The binder covers a patch of phosphopantetheine adenylyltransferase where helices rich in leucine and methionine meet a short glycine-leucine stretch and a polar loop of asparagines and lysines.

Target sequence: MPTALYPGSFDPITMGHIDIIRRASQIFDDLVIGVIHNPNKKSLFSLEKRKEMVREFLKDDKINAKVVSFEGLLVNFVKENKIKVIIRGLRATTDFEYELTLSLMNKELYPEQETIFLMASSQYSFVSSNLMKEVFNYNGDISKYVPPKVLEEMKKLKQ

Starting minibinder, 63 residues: MKEEKRFEKAKEEMEEIFKVFKKYYNKGIITEKTYKLVFEDIYPDLKGPYKELLNEFLKRLRE

Modelled complex:
């Protein structure tokens, strides 16, 4: 059974990510959640806090998956760890040309891996971490689209 | 110190993928815009040497 990686910034993890993780866990016995570390990118939460939030969700949902972090080129991380499947979510707003380019690049550099796309459920097709942050900053209600523990942490940062 | 190592790793990674991108660029499958987006997603906040690195690869992509 191949190891599958679901990479993302998870800043924060949203119900859109959770939907993908739940569905991926039904397909792959060996699932890894890869939290991307971009040291030059300003993030809402620290790398360790983002990993913690993902782990808490996995524990609460009883999903047996590993949480790791990495920086740099995704395909090099995947190759070094002998991961064969990269999972990407597709939403209504996804730039498919970008996702196709990434998939072609990764396949050329590491032919043994495959990129698998999971389509967002209709209720989460417009959900992103950036949109949730924006709505929250304007005092909008995002409780349907982020885990309660994430919302708690976002409220702490506000004041 | 850690940043210098990250930059050298970035150079190596971009050389590794450049041949692939050049191939698809020459075939008309990807655009310069898409190349730039992939670079910026991997190396956000393009300042100083990272911006210079991107410009060097964009020049090479065109030639």
């Amino acid at each position: 059974m191949p190891t599958a990686l679901y990479p993302g910034s998870f800043d924060p993890i949203t119900m859109g990510h959770i939907d993908i993780i739940r569905r991926a866990s039904q397909i792959f016995d060996d699932l890894v959640i890869g939290v991307i570390h971009n040291p030059n990118k300003k993030s809402l939460f620290s790398l360790e806090k983002r990993k913690e939030m993902v782990r808490e969700f996995l524990k609460d949902d009883k999903i047996n998956a590993k949480v790791v972090s990495f920086e740099g080129l995704l395909v090099n991380f995947v190759k070094e760890n002998k991961i064969k499947v990269i999972i990407r979510g597709l939403r209504a707003t996804t730039d498919f040309e970008y996702e196709l380019t990434l998939s072609l690049m990764n396949k050329e550099l590491y032919p043994e891996q495959e990129t698998i796309f999971l389509m967002a459920s209709s209720q989460y097709s417009f959900v992103s971490s950036n949109l949730m942050k924006e709505v929250f900053n304007y005092n909008g209600d995002i409780s349907k689209y982020v885990p309660p523990k994430v919302l708690e942490e976002m409220k702490k940062l506000k004041q | 110190m850690k940043e210098e190592k990250r930059f050298e790793k970035a150079k190596e990674e971009m050389e590794e993928i450049f041949k692939v991108f050049k191939k698809y660029y020459n075939k008309g499958i990807i655009t310069e815009k898409t190349y730039k987006l992939v670079f910026e997603d991997i190396y956000p906040d393009l300042k100083g040497p990272y911006k210079e690195l991107l410009n060097e690869f964009l020049k090479r992509l065109r030639e």

All structures and outcomes here are computed predictions, and real binding may differ. Each design makes substitutions in the template, the best binder so far. The first template is the starting sequence, which cannot be placed on the target with confidence.

## Design 1: Positions 16 and 24

Two substitutions fall in the binder's first helix, Glu16 to Gln and Tyr24 to Phe, with no reliable earlier contacts for comparison. The pair is predicted to strengthen binding and is carried forward. Gln16 hydrogen bonds to target Asn76, and Phe24 rests against target Leu104 and Met105. Shedding a charge and a hydroxyl plausibly suits this largely nonpolar surface, though either change could be responsible.

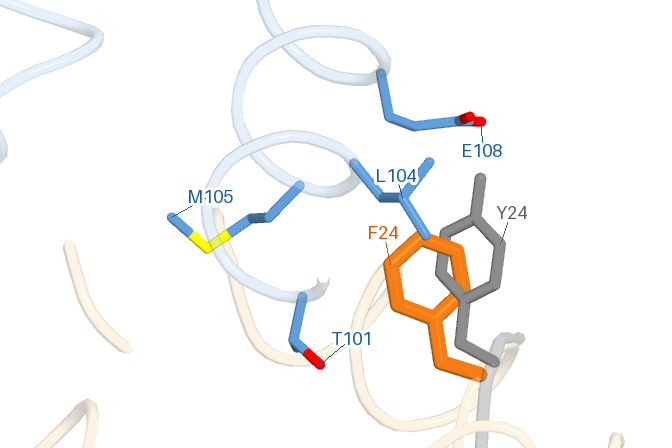
Tyr24 (gray) to Phe (orange), with target Thr101, Leu104, Met105 and Glu108 in blue. The close-ups each come from a single predicted structure, whose polar contacts are dashed; the text counts only contacts that most of the models share.

## Design 2: Position 13

Glu13 to Leu replaces a first-helix residue that lies against target Gly72 and Leu73 and hydrogen bonds to the Leu73 backbone. The modelled interaction gets much weaker. No reliable placement remains, suggesting that this spot, with its accessible backbone, prefers an acidic group to a hydrocarbon.

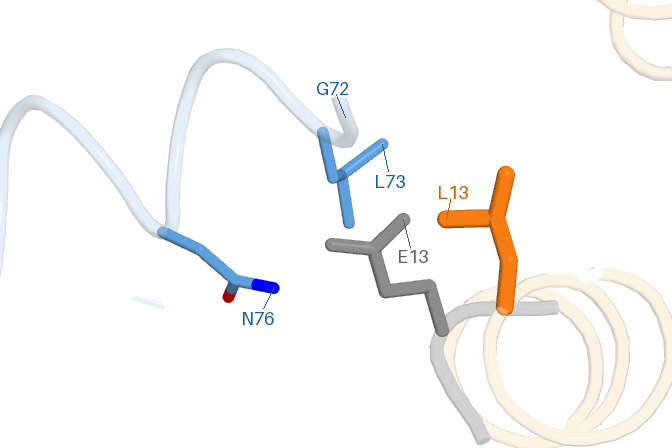
Glu13 to Leu, beside target Gly72, Leu73 and Asn76.

## Design 3: Positions 20 and 41

Val20 to His alters a contact with target Met105, Glu108 and Leu109, while Asp41 to Leu, in the second helix, replaces a hydrogen-bond partner of target Tyr98. The design underperforms badly in silico. Its position is uncertain; a polar ring in a greasy site and the missing carboxylate are both possible causes.

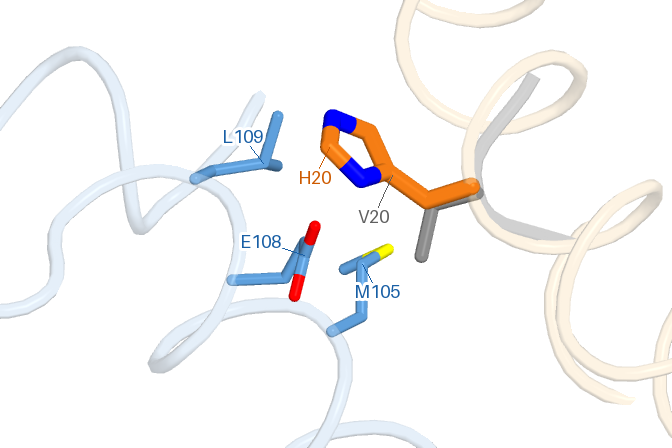
Val20 to His, near target Met105, Glu108 and Leu109.

## Design 4: Positions 13 and 41

Glu13 to Asn and Asp41 to Tyr replace the acids bonded to target Leu73 and Tyr98, respectively. Together they are predicted to be harmful. The binder has no dependable placement, perhaps because it relies on one or both acids.

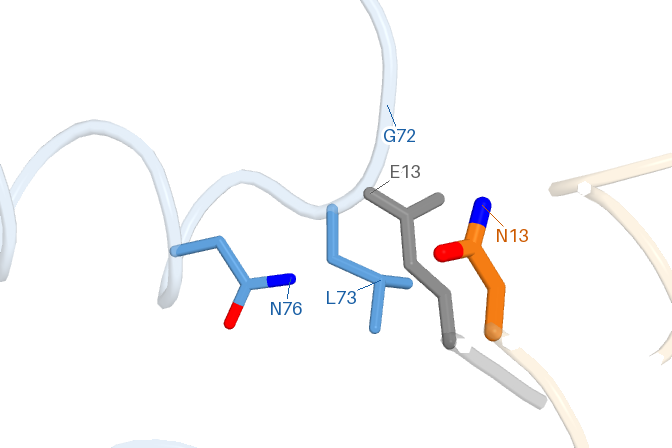
Glu13 to Asn, with target Gly72, Leu73 and Asn76.

## Design 5: Position 44

Pro44 to Gly removes a ring in a binder loop that leans on target Asn38 and Lys41. The modelled interaction gets stronger, and this becomes the template. Gly44 only grazes those residues, but binder Ile42 now meets target Gly72, and the backbone of binder Tyr43 hydrogen bonds to target Asn40. Glycine's flexibility probably lets its neighbours settle closer.

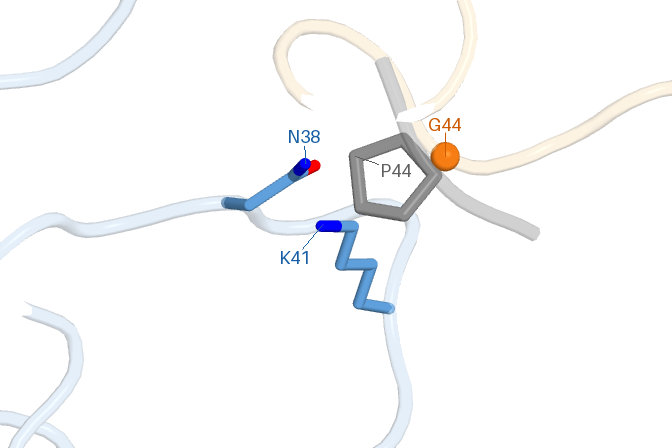
Pro44 to Gly, beside target Asn38 and Lys41.

## Design 6: Positions 13 and 45

Glu13 to Met changes the partner of target Gly72 and Leu73, and Asp45 to Ser changes a loop residue that brushes target Asn40. Binding is predicted to weaken. Met13 keeps the packing without the hydrogen bond, and Ser45 makes no lasting contact. Both contacts gained with Gly44 disappear, as does a salt bridge from binder Arg6 to target Glu71, suggesting a wider loosening.

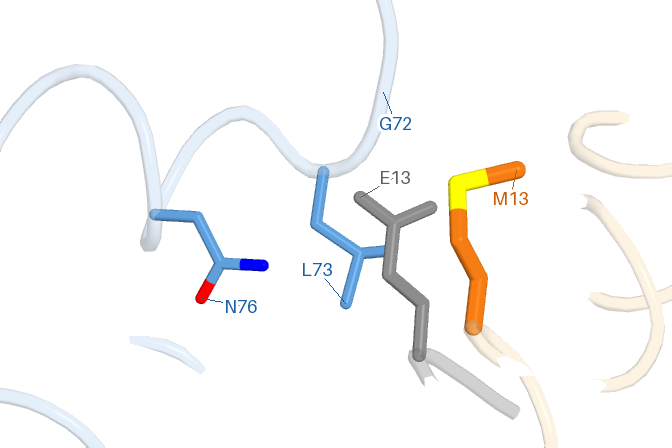
Glu13 to Met, near target Gly72, Leu73 and Asn76.

## Design 7: Positions 6 and 41

The substitutions are Arg6 to Lys and Asp41 to Arg. Arg6 touches target Pro39 and pairs with target Glu71; Asp41 hydrogen bonds to target Tyr98 and, through its backbone, target Lys41. The result underperforms in silico. Lys6 scarcely reaches its partners, and Arg41 merely lies against Tyr98, so lost polar contacts are the likely cost.

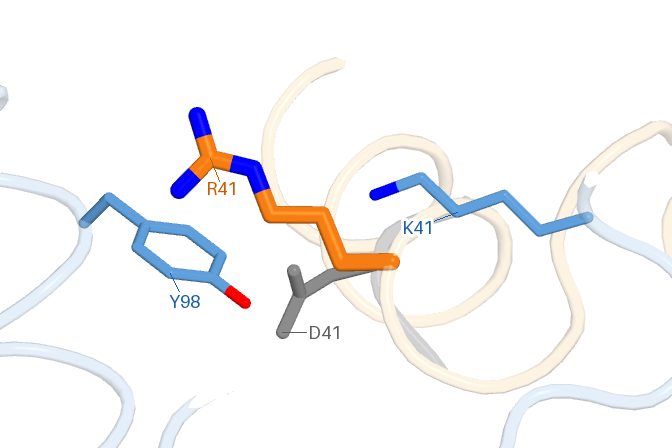
Asp41 to Arg, with target Lys41 and Tyr98.

## Design 8: Positions 1 and 13

Met1 to Gln, at a tip with no steady target contact, accompanies Glu13 to Ile, against target Gly72 and Leu73. The modelled interaction weakens. Gln1 stays free, and Ile13 keeps the packing but not the hydrogen bond, making the lost acid the likelier cause.

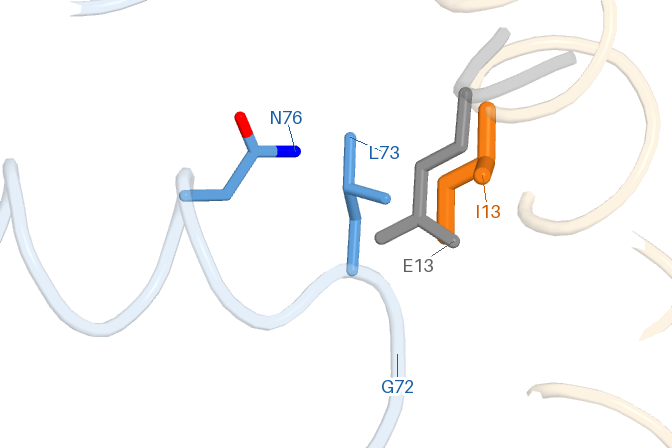
Glu13 to Ile, beside target Gly72, Leu73 and Asn76.

## Design 9: Position 16

Gln16 to Asp replaces the amide bonded to target Asn76. This is predicted to be harmful. Asp16 loses that bond and only skims target Leu109, while binder Tyr50 leaves target Asn40. A longer, uncharged side chain seems to fit better here.

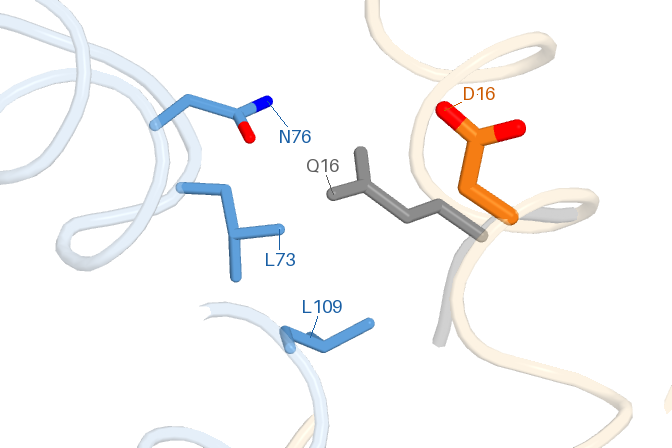
Gln16 to Asp, near target Leu73, Asn76 and Leu109.

## Design 10: Positions 17 and 44

Ile17 to Leu reshapes a first-helix contact with target Leu73 and Met105, and Gly44 to Pro restores the ring beside target Asn38 and Lys41. Predicted binding weakens sharply. The complex becomes uncertain, and since an earlier template docked with Pro44, leucine's different branching may add to the cost of a stiffer loop.

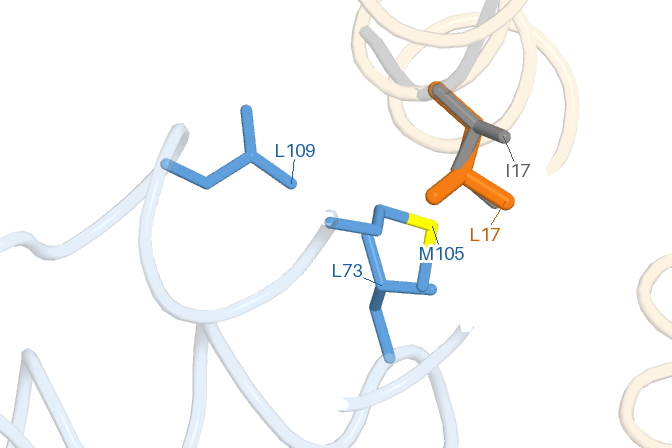
Ile17 to Leu, with target Leu73, Met105 and Leu109.

## Design 11: Position 8

Glu8 to Lys reverses a first-helix charge that has no regular target partner. The substitution is predicted to be harmless but no help, so the template stands. Lys8 also stays clear of the target, which probably explains the indifference.

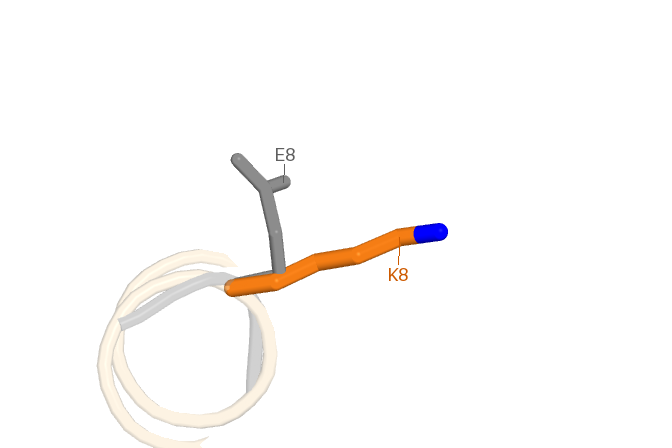
Glu8 to Lys, with no target residue close enough to draw.

## Design 12: Positions 13 and 24

Glu13 to Gln neutralizes the residue at target Gly72 and Leu73, while Phe24 to Val removes the ring on target Leu104 and Met105. The modelled interaction gets far weaker. No trustworthy arrangement emerges, and the lost charge, the lost bulk or both may be responsible.

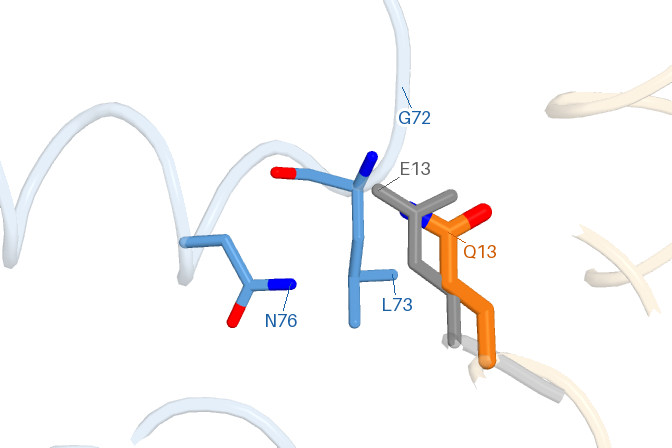
Glu13 to Gln, near target Gly72, Leu73 and Asn76.

## Design 13: Positions 24 and 40

Phe24 to Ile shrinks the partner of target Leu104 and Met105, and Glu40 to Lys alters a second-helix residue that grazes target Lys41. This design underperforms in silico. Ile24 only brushes target Thr101, and Lys40 target Asn38. Binder Ile17 gains target Leu109 and binder Thr34 bonds to target Glu97, apparently too little to replace the ring's packing.

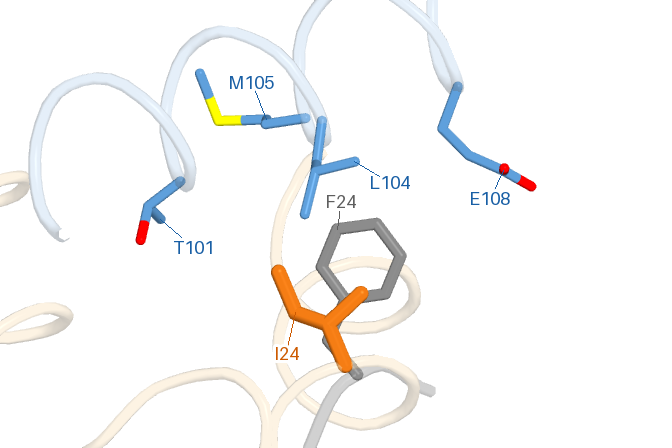
Phe24 to Ile, beside target Thr101, Leu104, Met105 and Glu108.

## Design 14: Positions 13 and 50

Glu13 to Val, at target Gly72 and Leu73, comes with Tyr50 to Arg, where the third helix rests on target Asn40. The pair is predicted to be very harmful. The binder cannot be reliably positioned, which fits a preference for acid at 13, although Arg50 may contribute.

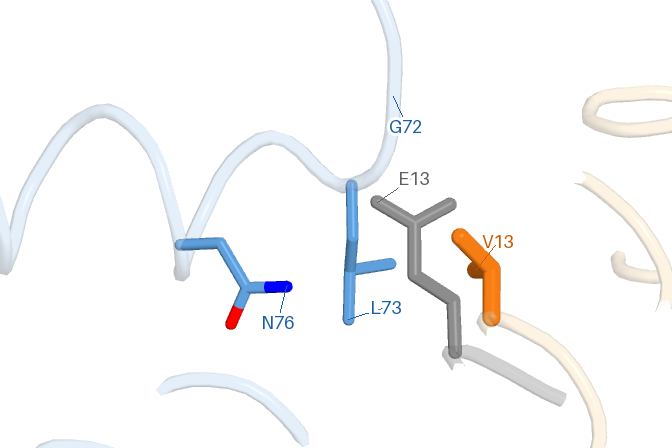
Glu13 to Val, with target Gly72, Leu73 and Asn76.

## Design 15: Positions 16 and 21

Gln16 to Tyr replaces the partner of target Asn76, and Phe21 to Met changes a first-helix contact with target Thr101 and Met105. The design outperforms the template in silico and replaces it. Tyr16 trades the hydrogen bond for packing against target Leu73 and Leu109, Met21 keeps the old partners, and binder Ile17 also reaches Leu109. Broader nonpolar coverage may explain the gain.

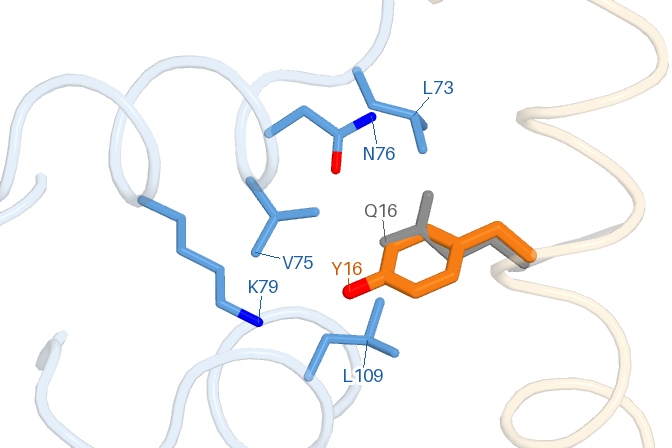
Gln16 to Tyr, near target Leu73, Asn76 and Leu109.

## Design 16: Positions 16 and 43

Tyr16 to Gln removes the ring from target Leu73 and Leu109, while Tyr43 to Leu changes a second-helix residue whose backbone bonds to target Asn40. Binding is predicted to strengthen, and both are kept. Gln16 touches Leu73 and regains target Asn76; Leu43 preserves the backbone bond.

Binder Thr31 and Thr34 now engage target Glu97, although the binder loses its Arg6 salt bridge, Asp41 backbone bond and Ile17 contact with Leu109. The gain may reflect a shifted fit, and neither substitution can be credited alone.

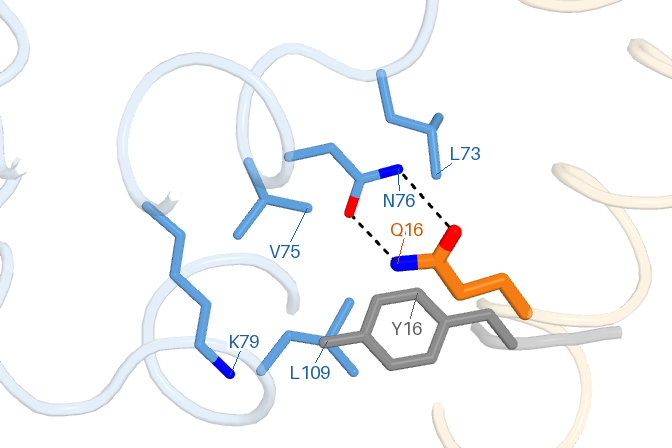
Tyr16 to Gln, beside target Leu73, Asn76 and Leu109.

## Design 17: Positions 6 and 13

Arg6 to Asn shortens the residue on target Pro39, and Glu13 to Asp shortens the acid at target Gly72 and Leu73. The modelled interaction gets stronger, giving a new template. Asn6 still meets Pro39, and Asp13 touches Leu73 without the hydrogen bond. These contacts do not explain the gain, but they suggest that charge matters more at 13 than that bond.

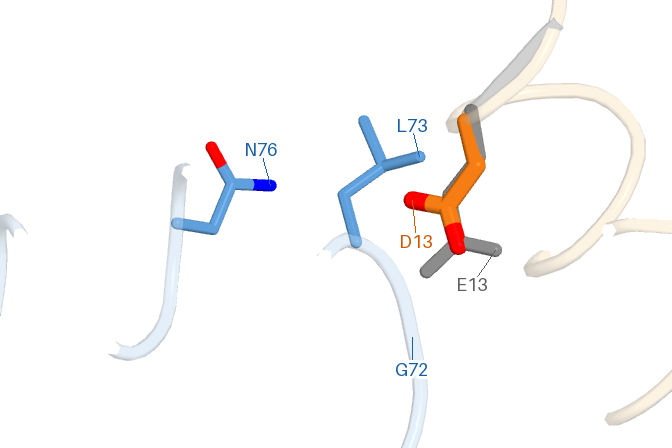
Glu13 to Asp, with target Gly72, Leu73 and Asn76.

## Design 18: Position 24

Phe24 to Ile, now alone, replaces the ring on target Leu104 and Met105. It is predicted to weaken binding. Ile24 reaches both residues, but a broad ring probably covers them better. Elsewhere, binder Asp41 and Tyr50 gain polar contacts at target Lys41 and Asn40, while binder Asp45 loses contacts there.

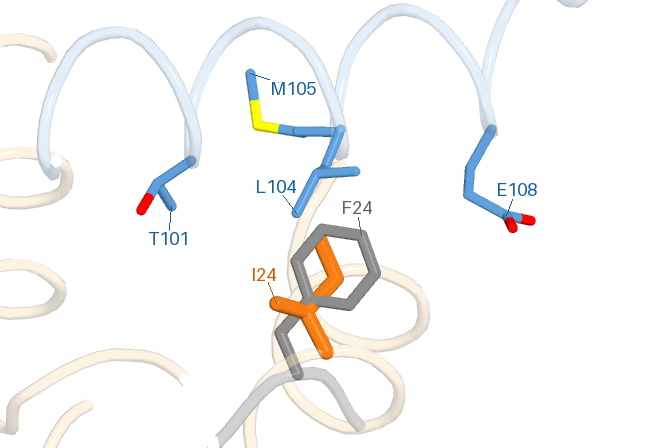
Phe24 to Ile, near target Thr101, Leu104, Met105 and Glu108.

## Design 19: Positions 13 and 17

Asp13 to Leu and Ile17 to Leu change two neighbours of target Leu73, the second also touching target Met105. The design underperforms by a wide margin in silico. Both leucines keep those partners and Leu13 adds target Gly72, so the contacts explain little. The missing acid or altered branching may be responsible.

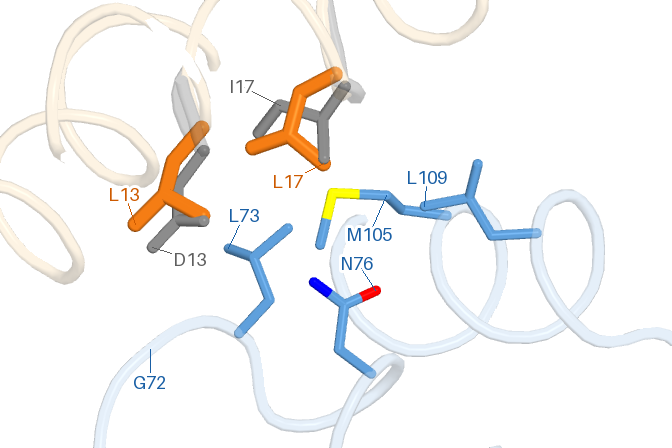
Asp13 to Leu and Ile17 to Leu, with target Gly72, Leu73 and Met105.

## What this target wants

The best binder is design 17, which far outperforms the start in silico. It carries Arg6 to Asn, Glu13 to Asp, Glu16 to Gln, Phe21 to Met, Tyr24 to Phe, Tyr43 to Leu and Pro44 to Gly.

Final sequence: MKEEKNFEKAKEDMEQIFKVMKKFYNKGIITEKTYKLVFEDILGDLKGPYKELLNEFLKRLRE

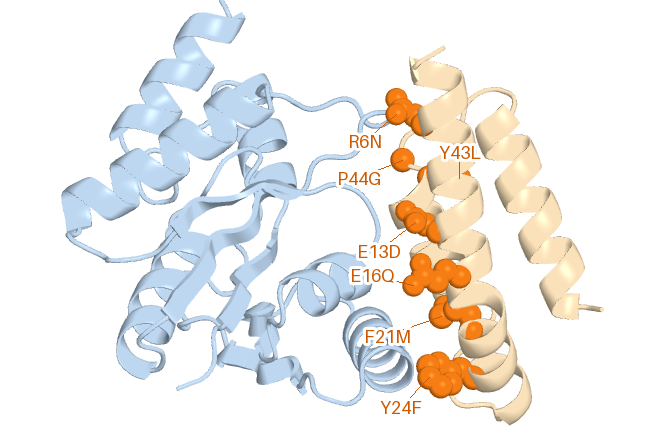
The final complex, with the target pale blue, the binder pale orange and side chains that differ from the start as orange spheres.

The predictions favor a nonpolar first-helix face of Ile17, Val20, Met21 and Phe24 around target Met105, with the aromatic ring at 24 preferred to smaller branched side chains. Beside it they favor an acid at 13 against target Leu73, and an uncharged residue at 16, such as Gln bonded to target Asn76. Polar contacts complete the modelled interface: binder Lys23 with target Glu108, binder Thr31 and Thr34 with target Glu97, and binder Asp41 with target Tyr98. Glycine at 44 appears to help the neighbouring backbone meet the target loop around Asn40.

The predictions disfavor nonpolar residues at 13, aspartate at 16 and proline at 44. Replacing binder Ile17, Val20 or Asp41 also looks risky, though that evidence comes only from paired substitutions.